Interviewer: An arginine on a helix of the target, a ubiquitin-like domain-containing protein from sordariomyceta, meets both chains of our antibody Fv.

The target sequence is MSGSDENGSPGSAPSKPEEAQQTEHLNIKVTDNNNEVFFKIKRTTQLKKLMDAFCERQGKAPSSVRFLFDGSRVQATDSPDTLDMQDGDTLEVHQEQIGGSA

The starting Fv is VH: EVQLVQSGAEVKKPGSSVKVSCKASGGTFSSYDVSWVRQAPGQGLEWMGVIYPDVPGFNYAQKFQGRVTITADESTSTAYMELSSLRSEDTAVYYCARGDRHEKGDGYWGQGTLVTVSS VL: NFMLTQPHSVSESPGKTVTISCTRSSGENRPRGDQWYQQRPGSAPTTVIYEGGGRPSGVPDRFSGSIDSSSNSASLTISGLKTEDEADYYCQSGYNPLTHGVFGGGTKLTVL

Predicted complex (target, then binder):
Amino acid sequence: MSGSDENGSPGSAPSKPEEAQQTEHLNIKVTDNNNEVFFKIKRTTQLKKLMDAFCERQGKAPSSVRFLFDGSRVQATDSPDTLDMQDGDTLEVHQEQIGGSA
Amino acid sequence: EVQLVQSGAEVKKPGSSVKVSCKASGGTFSSYDVSWVRQAPGQGLEWMGVIYPDVPGFNYAQKFQGRVTITADESTSTAYMELSSLRSEDTAVYYCARGDRHEKGDGYWGQGTLVTVSS
Amino acid sequence: NFMLTQPHSVSESPGKTVTISCTRSSGENRPRGDQWYQQRPGSAPTTVIYEGGGRPSGVPDRFSGSIDSSSNSASLTISGLKTEDEADYYCQSGYNPLTHGVFGGGTKLTVL
């Protein structure tokens, strides 16, 4: 009777079957200097989703603001992956300039 | 019409955690933001935080930063509020509240969940 | 951050009009619409006024809300008072999923 009969003792940990590898989420802070909101999204999620969510709750038209990452405007089709974002990164919200009045 | 049904009352010891659920029926779950508000005995309303289930996005009152976690599970139409490191001053009725983003002002409140923290 | 101050209590006779004030202690000179909640003893709150003075379905038009940005305040006005209006009333400013919600301390309305 070998000790290998403890059975089930193939000593390997159970390997996981293939899984959807979309389990990683990033926490992204969005701030307009008066407000902070945190979004937990997948690296592949289009940032349009969080930008629209922010604008809707602020009562702002998307065209009235711009979102910046590292000083560059974020496009609706960008994702954390396309911008190479890391967990805890910040998007800054700024008013669009309107024709130089004031 | 939206109904919000919260989990039952809980009795907890100091230092433990509590997780209160808020199940919605009616409407599209992701079209509502869920806020959590508590009320200590004989006291007023105190805002704790909010979640946008569709993204999700969230924000917490500064007083609860580091102790509160608000989450949502769209598949069960349920929001959750977890408060850790409980102490006696956390004894309160905890409410969830929702408003439809498309029909402003339609706010619904859950029935409340009494959480008692005692040694 | 700011505080919202409400009178501790108000009273008025049936059929009359009452106004409950909600004054913001500080903040920007761009006031946000306030919300108003009614809470009867032993019950959950219910919304009676939302942003900009709107009324949820089922709230009678004798309930109205107003804001005065110059004094950084909001008011709930209840005309034609009924005994069923007796409750605690809370204002909330800054209610916005993207900001902290701040509640006033509450006002007990007595209808005599």

What surrounds that arginine?

Designer: It is target Arg57, numbering each chain sequentially rather than by an antibody scheme. It forms salt bridges with heavy-chain Asp33 and Asp54. Nearby, the CDR-H2 loop lies along a target strand, making backbone hydrogen bonds to Phe38 and Lys40. All structures and binding changes here are computed, not measured.

Interviewer: The first trial is heavy-chain p.Val55Tyr, in CDR-H2, where valine rests against target Phe39. Is the predicted effect on affinity positive, negative or null?

Designer: Strongly negative. No reliable bound pose emerges, so I can only infer that the ring is too bulky. The starting design remains the template, our best so far.

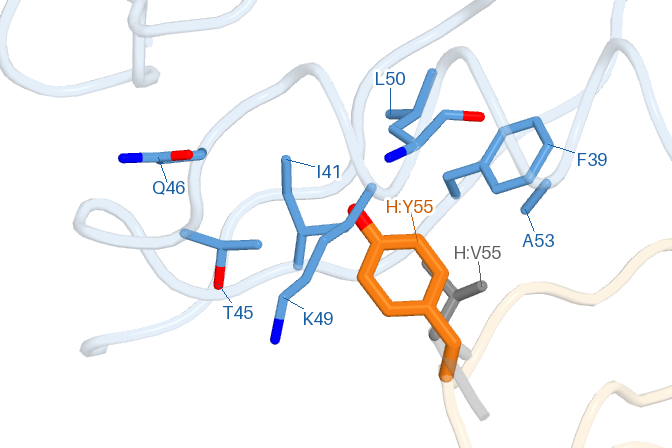
Heavy-chain p.Val55Tyr, with the old side chain gray, the new one orange, and target residues including Phe39, Lys49 and Ala53 blue. These views use one predicted model apiece and draw its polar contacts as dashes; the text goes by what most predictions agree on, which may be fewer bonds.

Interviewer: Light-chain Leu98, in CDR-L3, touches target Val37 and Arg57. Will heavy-chain p.Val55Tyr / light-chain p.Leu98Asn let the binder engage more strongly?

Designer: No, much less strongly, by prediction. The placement is again uncertain. Tyrosine alone already does that, so the asparagine's effect cannot be separated out.

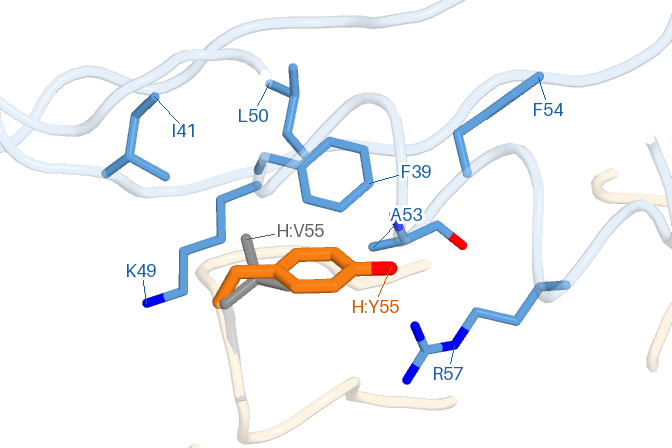
Heavy-chain p.Val55Tyr from the paired variant, overlaid on the template's pose near target Phe39, Ala53 and Arg57.

Interviewer: Heavy-chain Pro56 makes the backbone hydrogen bond with target Lys40. Quick check on p.Pro56Gly: gain, loss or wash?

Designer: A predicted gain, and this becomes the template. Glycine keeps that bond, heavy-chain Val55 gains contact with target Ala53, and light-chain Leu98 leaves target Arg57. Without proline's rigid ring, the loop may settle more comfortably against the strand.

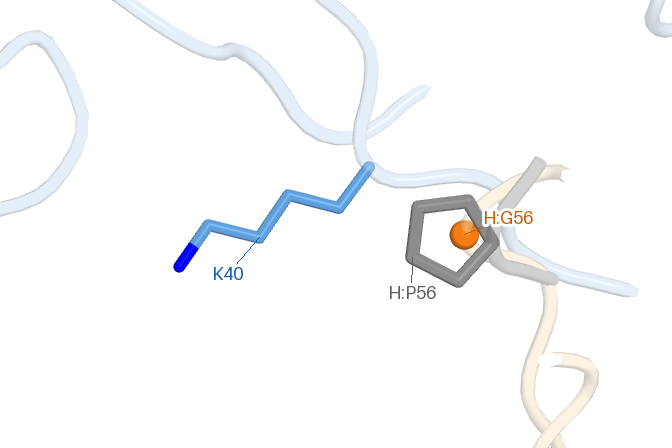
Heavy-chain p.Pro56Gly beside target Lys40.

Interviewer: Light-chain Leu98 now lies against target Asn35, Glu36, Val37, Phe54 and Gln58. Does p.Leu98Val reduce the binder's hold?

Designer: No, the modelled hold is about the same, and the template keeps leucine. The shorter valine makes no consistent target contact, suggesting that leucine's packing contributes less than it appears to.

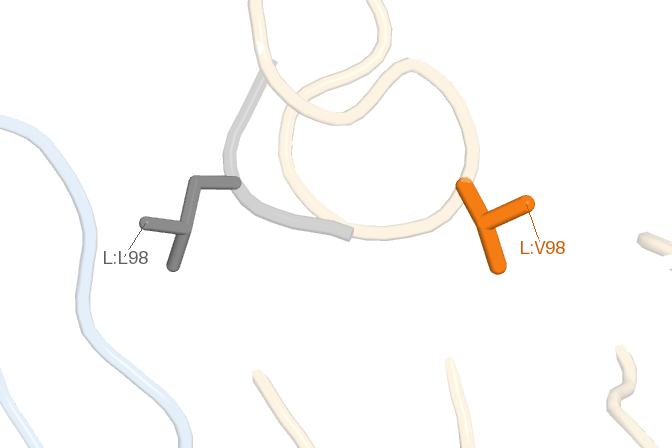
Light-chain p.Leu98Val, with the template overlaid on the new pose and no target residue near enough to show.

Interviewer: Heavy-chain Tyr52, in CDR-H2, leans on target Arg57. Is p.Tyr52Gln favourable for binding?

Designer: No, it is predicted to be very unfavourable, with no trustworthy pose. An aromatic ring offers arginine a broad, electron-rich face, which glutamine probably cannot replace.

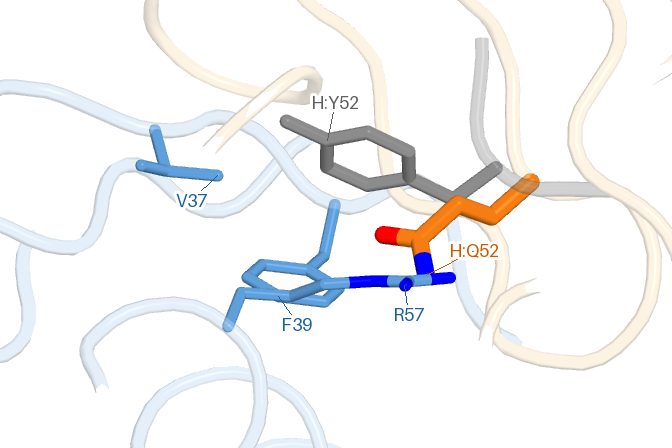
Heavy-chain p.Tyr52Gln with target Val37, Phe39 and Arg57.

Interviewer: Heavy-chain Gly57 only grazes target Phe38 and Phe39, while heavy-chain Phe58 has both packing and a backbone bond with target Phe38. Does p.Gly57Met/p.Phe58Tyr leave binding unchanged?

Designer: No, predicted binding goes up, and both replacements join the template. Methionine reaches target Val37, Phe39 and Arg57. Tyrosine keeps the backbone bond, touches both target phenylalanines and hydrogen-bonds to target Asn27. Heavy-chain Asn59 also gains contact with target Val37.

Meanwhile, both salt bridges to target Arg57 disappear, and heavy-chain Val55 leaves target Phe39. The new packing and hydrogen bond seem to outweigh those losses, though this trial cannot divide the credit between the replacements.

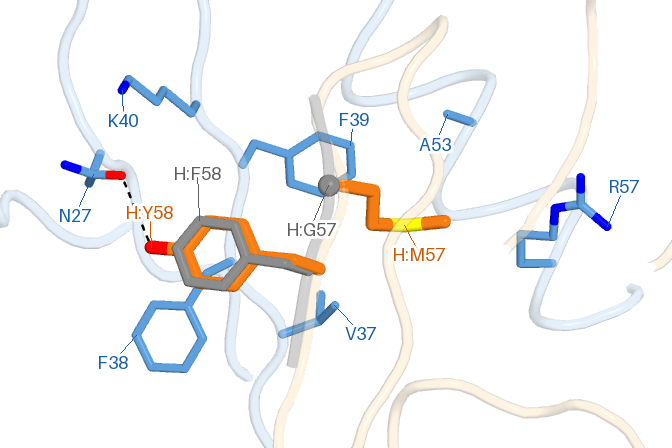
Heavy-chain p.Gly57Met/p.Phe58Tyr with target Asn27, Val37, Phe38, Phe39 and Arg57.

Interviewer: Heavy-chain Val55 now sits against Lys49 and Ala53 on the target helix. Is the effect of p.Val55Glu positive, negative or null?

Designer: Strongly negative for computed affinity. The pose shifts, and light-chain Pro97 loses contact with target Arg57. Glutamate still touches target Ala53 and forms a salt bridge with Arg57, but lies close to target Glu56. That repulsion and the displacement may cost more than the bridge returns.

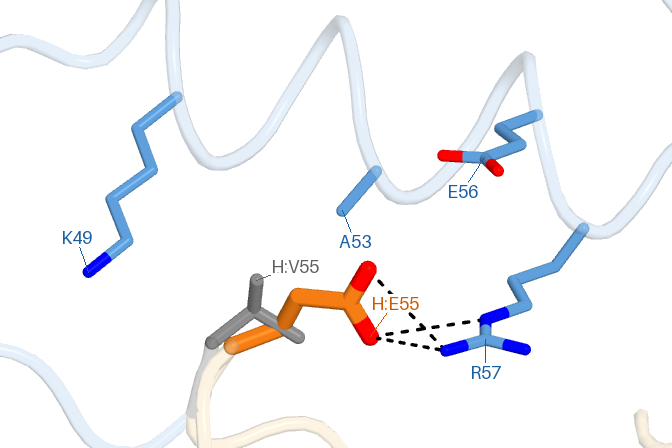
Heavy-chain p.Val55Glu among target Lys49, Ala53, Glu56 and Arg57.

Interviewer: Heavy-chain Tyr58 contacts target Asn27, Phe38 and Phe39. Will p.Tyr58Ala let the binder engage more strongly?

Designer: No, far less strongly in the prediction. The binder shifts along the strand: alanine takes over the backbone bond to target Lys40 from heavy-chain Gly56, and heavy-chain Asn59 bonds to the backbone of target Phe38. Heavy-chain Met57 reaches target Ile41 and Leu50, while heavy-chain Asp54 and Val55 lose helix contacts. The ring likely helps keep the loop in register.

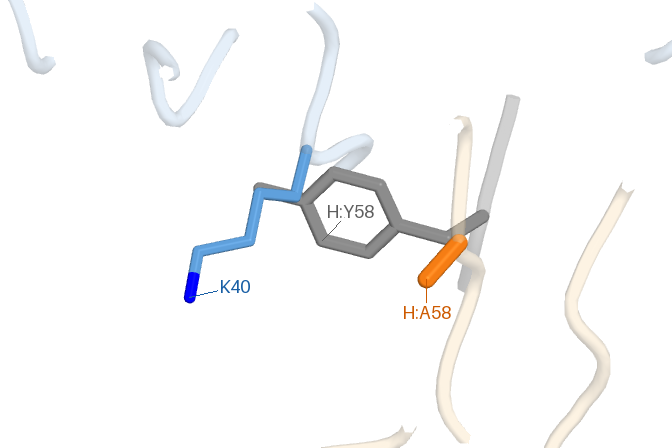
Heavy-chain p.Tyr58Ala near target Lys40, with the template overlaid on the new pose.

Interviewer: Heavy-chain Gly56 bonds to target Lys40, and heavy-chain Met57 lies across target Val37, Phe39 and Arg57. For p.Gly56Met/p.Met57Tyr: gain, loss or wash?

Designer: A large predicted loss, without a dependable pose. Giving up glycine's backbone freedom or swapping flexible methionine for a rigid ring could each be responsible.

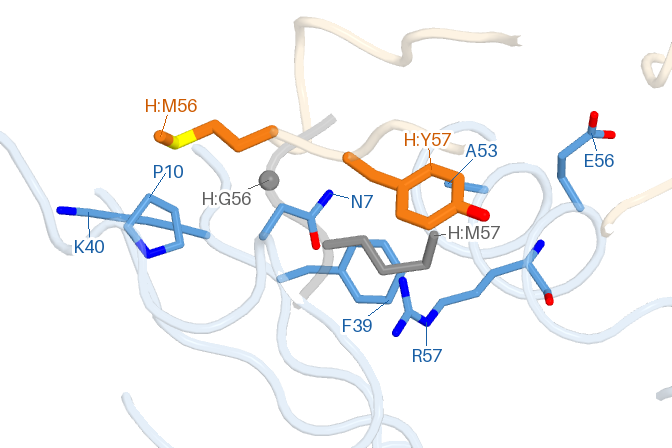
Heavy-chain p.Gly56Met/p.Met57Tyr with target Phe39, Lys40, Ala53 and Arg57.

Interviewer: Heavy-chain p.Val55Trp/p.Gly56Leu changes the valine against the target helix and the glycine against its strand. Does it reduce the hold?

Designer: Yes, the expected hold is greatly reduced, and no convincing complex forms. Two larger side chains may crowd the loop, but neither can be blamed alone.

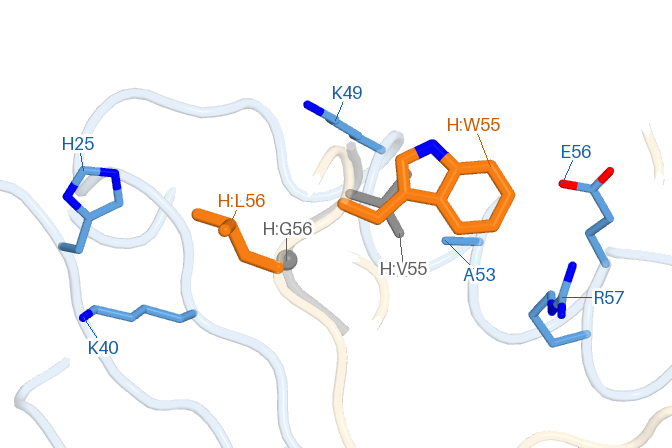
Heavy-chain p.Val55Trp/p.Gly56Leu with target Lys40, Lys49, Ala53 and Glu56.

Interviewer: Heavy-chain p.Val55Glu / light-chain p.Leu98Asn makes two nonpolar contacts polar, one at target Lys49 and Ala53, the other around target Val37 and Phe54. Is that favourable?

Designer: No, highly unfavourable for predicted binding. The pose is too uncertain to read contacts from, and the glutamate, very costly by itself, could account for the loss.

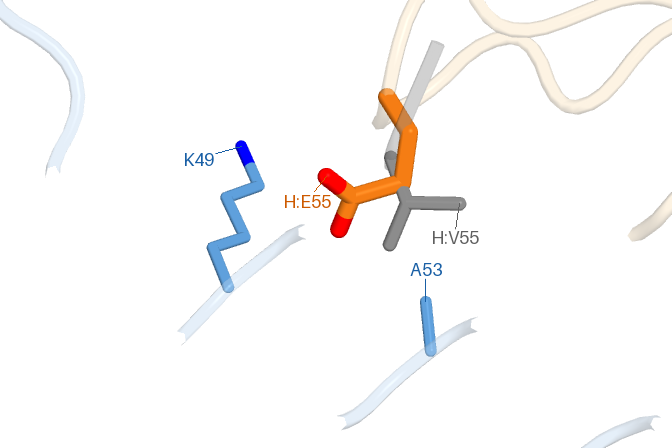
Heavy-chain p.Val55Glu from the paired variant, overlaid on the template's pose beside target Lys49 and Ala53.

Interviewer: Take light-chain p.Leu98Asn alone, replacing the leucine on that patch around target Val37. Does it leave binding unchanged?

Designer: No, computed binding goes down. Asparagine touches only target Asn35, and heavy-chain Asn59 loses its contact with target Val37. Since valine gives up packing without penalty on an earlier template, the cost may lie in placing a polar amide beside a partly nonpolar surface.

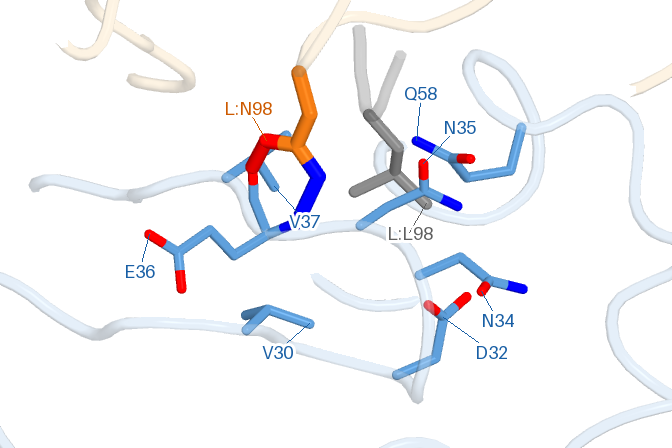
Light-chain p.Leu98Asn with target Asn35, Glu36, Val37 and Gln58.

Interviewer: Heavy-chain p.Tyr58Phe removes the hydroxyl from the tyrosine that bonds to target Asn27. Positive, negative or null?

Designer: Strongly negative for predicted affinity. Phenylalanine keeps the backbone bond and contacts target Phe38, Phe39 and Lys40, but the Asn27 bond is gone, and heavy-chain Arg101 no longer rests on target Arg57. With the ring packing preserved, this points to the hydroxyl as important in this template.

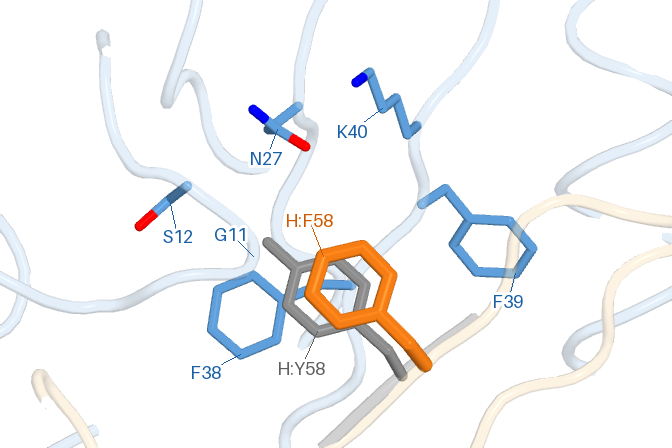
Heavy-chain p.Tyr58Phe near target Asn27, Phe38, Phe39 and Lys40, with the template overlaid on the new pose.

Interviewer: Heavy-chain Asn59 hydrogen-bonds to the backbone of target Glu36 and touches Val37 beside it. Will p.Asn59His let the binder engage more strongly?

Designer: No, much less strongly, as modelled. Histidine makes the same contacts, so they do not explain the drop.

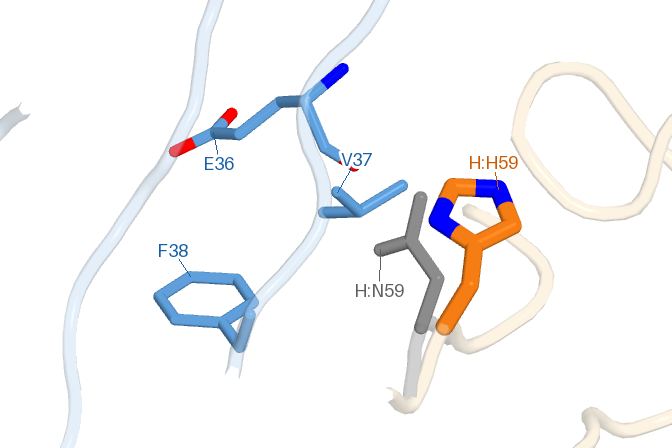
Heavy-chain p.Asn59His with target Glu36, Val37 and Phe38.

Interviewer: Heavy-chain p.Val55Ile adds a single carbon to the valine against target Lys49 and Ala53. Gain, loss or wash?

Designer: A predicted loss. Isoleucine touches target Phe39 and Lys49, but no longer Ala53. Even a little extra bulk may spoil the fit against the helix.

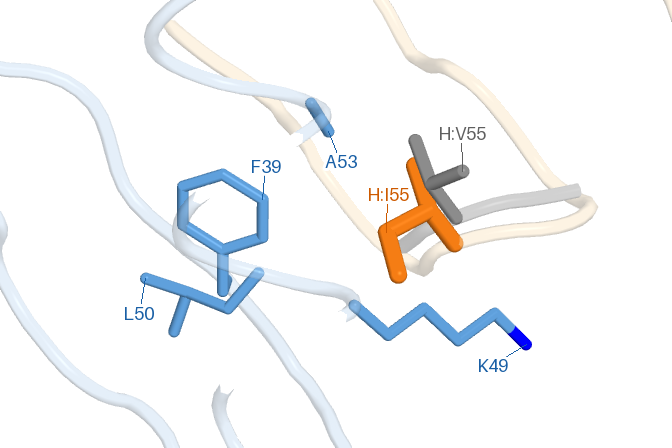
Heavy-chain p.Val55Ile with target Phe39, Lys49, Leu50 and Ala53.

Interviewer: Light-chain Asn96, in CDR-L3, hydrogen-bonds to target Gln58. Does p.Asn96Gly reduce the hold?

Designer: Yes, the computed hold is reduced. Glycine scarcely reaches that glutamine. The missing hydrogen bond is the likely cause, perhaps along with a looser loop.

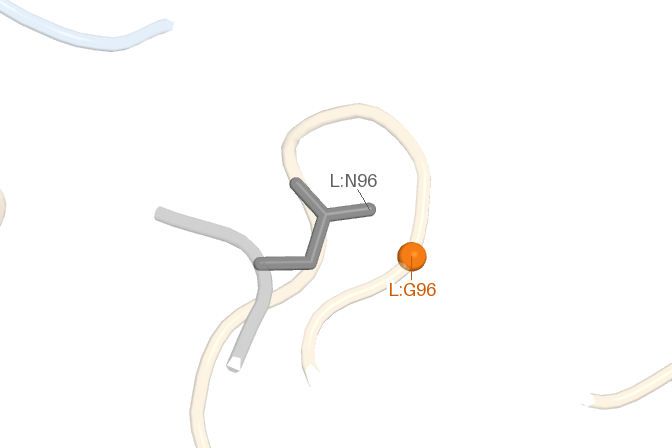
Light-chain p.Asn96Gly, with the template overlaid on the new pose and no target residue within drawing range.

Interviewer: On the present template, heavy-chain Val55 contacts target Lys49 and Ala53 instead of Phe39. Is p.Val55Tyr favourable here?

Designer: No, it is predicted to be unfavourable. Tyrosine keeps contact with target Ala53 and adds a hydrogen bond to Glu56, but leaves Lys49. As with glutamate, a new polar contact apparently fails to make up for valine's compact fit.

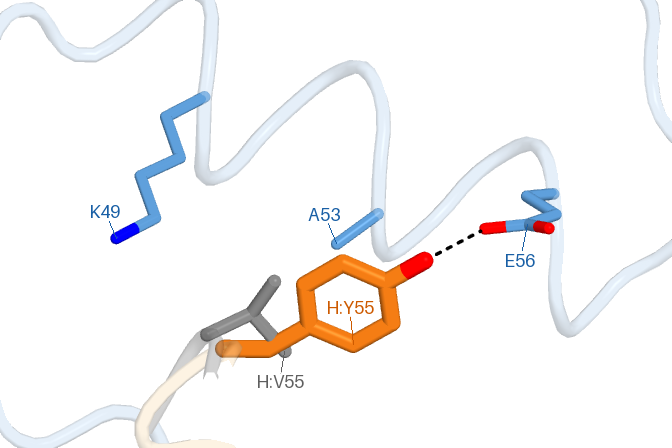
Heavy-chain p.Val55Tyr with target Lys49, Ala53 and Glu56.

Interviewer: Which design comes out best overall?

Designer: The one carrying heavy-chain p.Pro56Gly/p.Gly57Met/p.Phe58Tyr, with the light chain unchanged. It is predicted to bind far better than the start, and its interface is modelled with confidence.

Its sequence is VH: EVQLVQSGAEVKKPGSSVKVSCKASGGTFSSYDVSWVRQAPGQGLEWMGVIYPDVGMYNYAQKFQGRVTITADESTSTAYMELSSLRSEDTAVYYCARGDRHEKGDGYWGQGTLVTVSS VL: NFMLTQPHSVSESPGKTVTISCTRSSGENRPRGDQWYQQRPGSAPTTVIYEGGGRPSGVPDRFSGSIDSSSNSASLTISGLKTEDEADYYCQSGYNPLTHGVFGGGTKLTVL

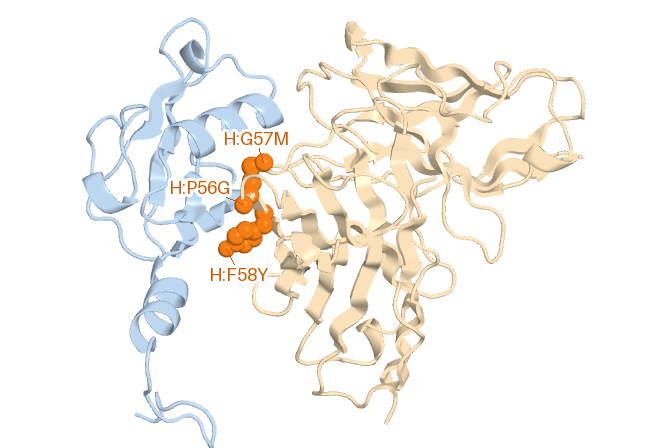
The whole final complex, with the target pale blue, the binder pale orange and heavy-chain p.Pro56Gly/p.Gly57Met/p.Phe58Tyr as orange spheres.

Interviewer: What does this target want from a binder?

Designer: The predictions favour a CDR-H2 that pairs with the target strand from Glu36 to Lys40. On the heavy chain, that means glycine at 56, asparagine at 59, and tyrosine at 58, whose ring covers target Phe38 and Phe39 while its hydroxyl reaches Asn27. Flexible, nonpolar heavy-chain Met57 spans strand and helix, though its own contribution is unsettled.

Against the helix, they favour aromatic heavy-chain Tyr52 on target Arg57, small nonpolar heavy-chain Val55 at target Lys49 and Ala53, and light-chain Asn96 as a hydrogen-bond partner for target Gln58. Light-chain position 98 appears to accept leucine or valine more readily than a polar amide.

They argue against enlarging or charging heavy-chain Val55, removing the ring at heavy-chain 52 or 58, dropping the latter's hydroxyl, and putting histidine at heavy-chain 59. Salt bridges to target Arg57 are a poor guide: the design with the best predicted binding has none, and surrounds that arginine with packing contacts instead.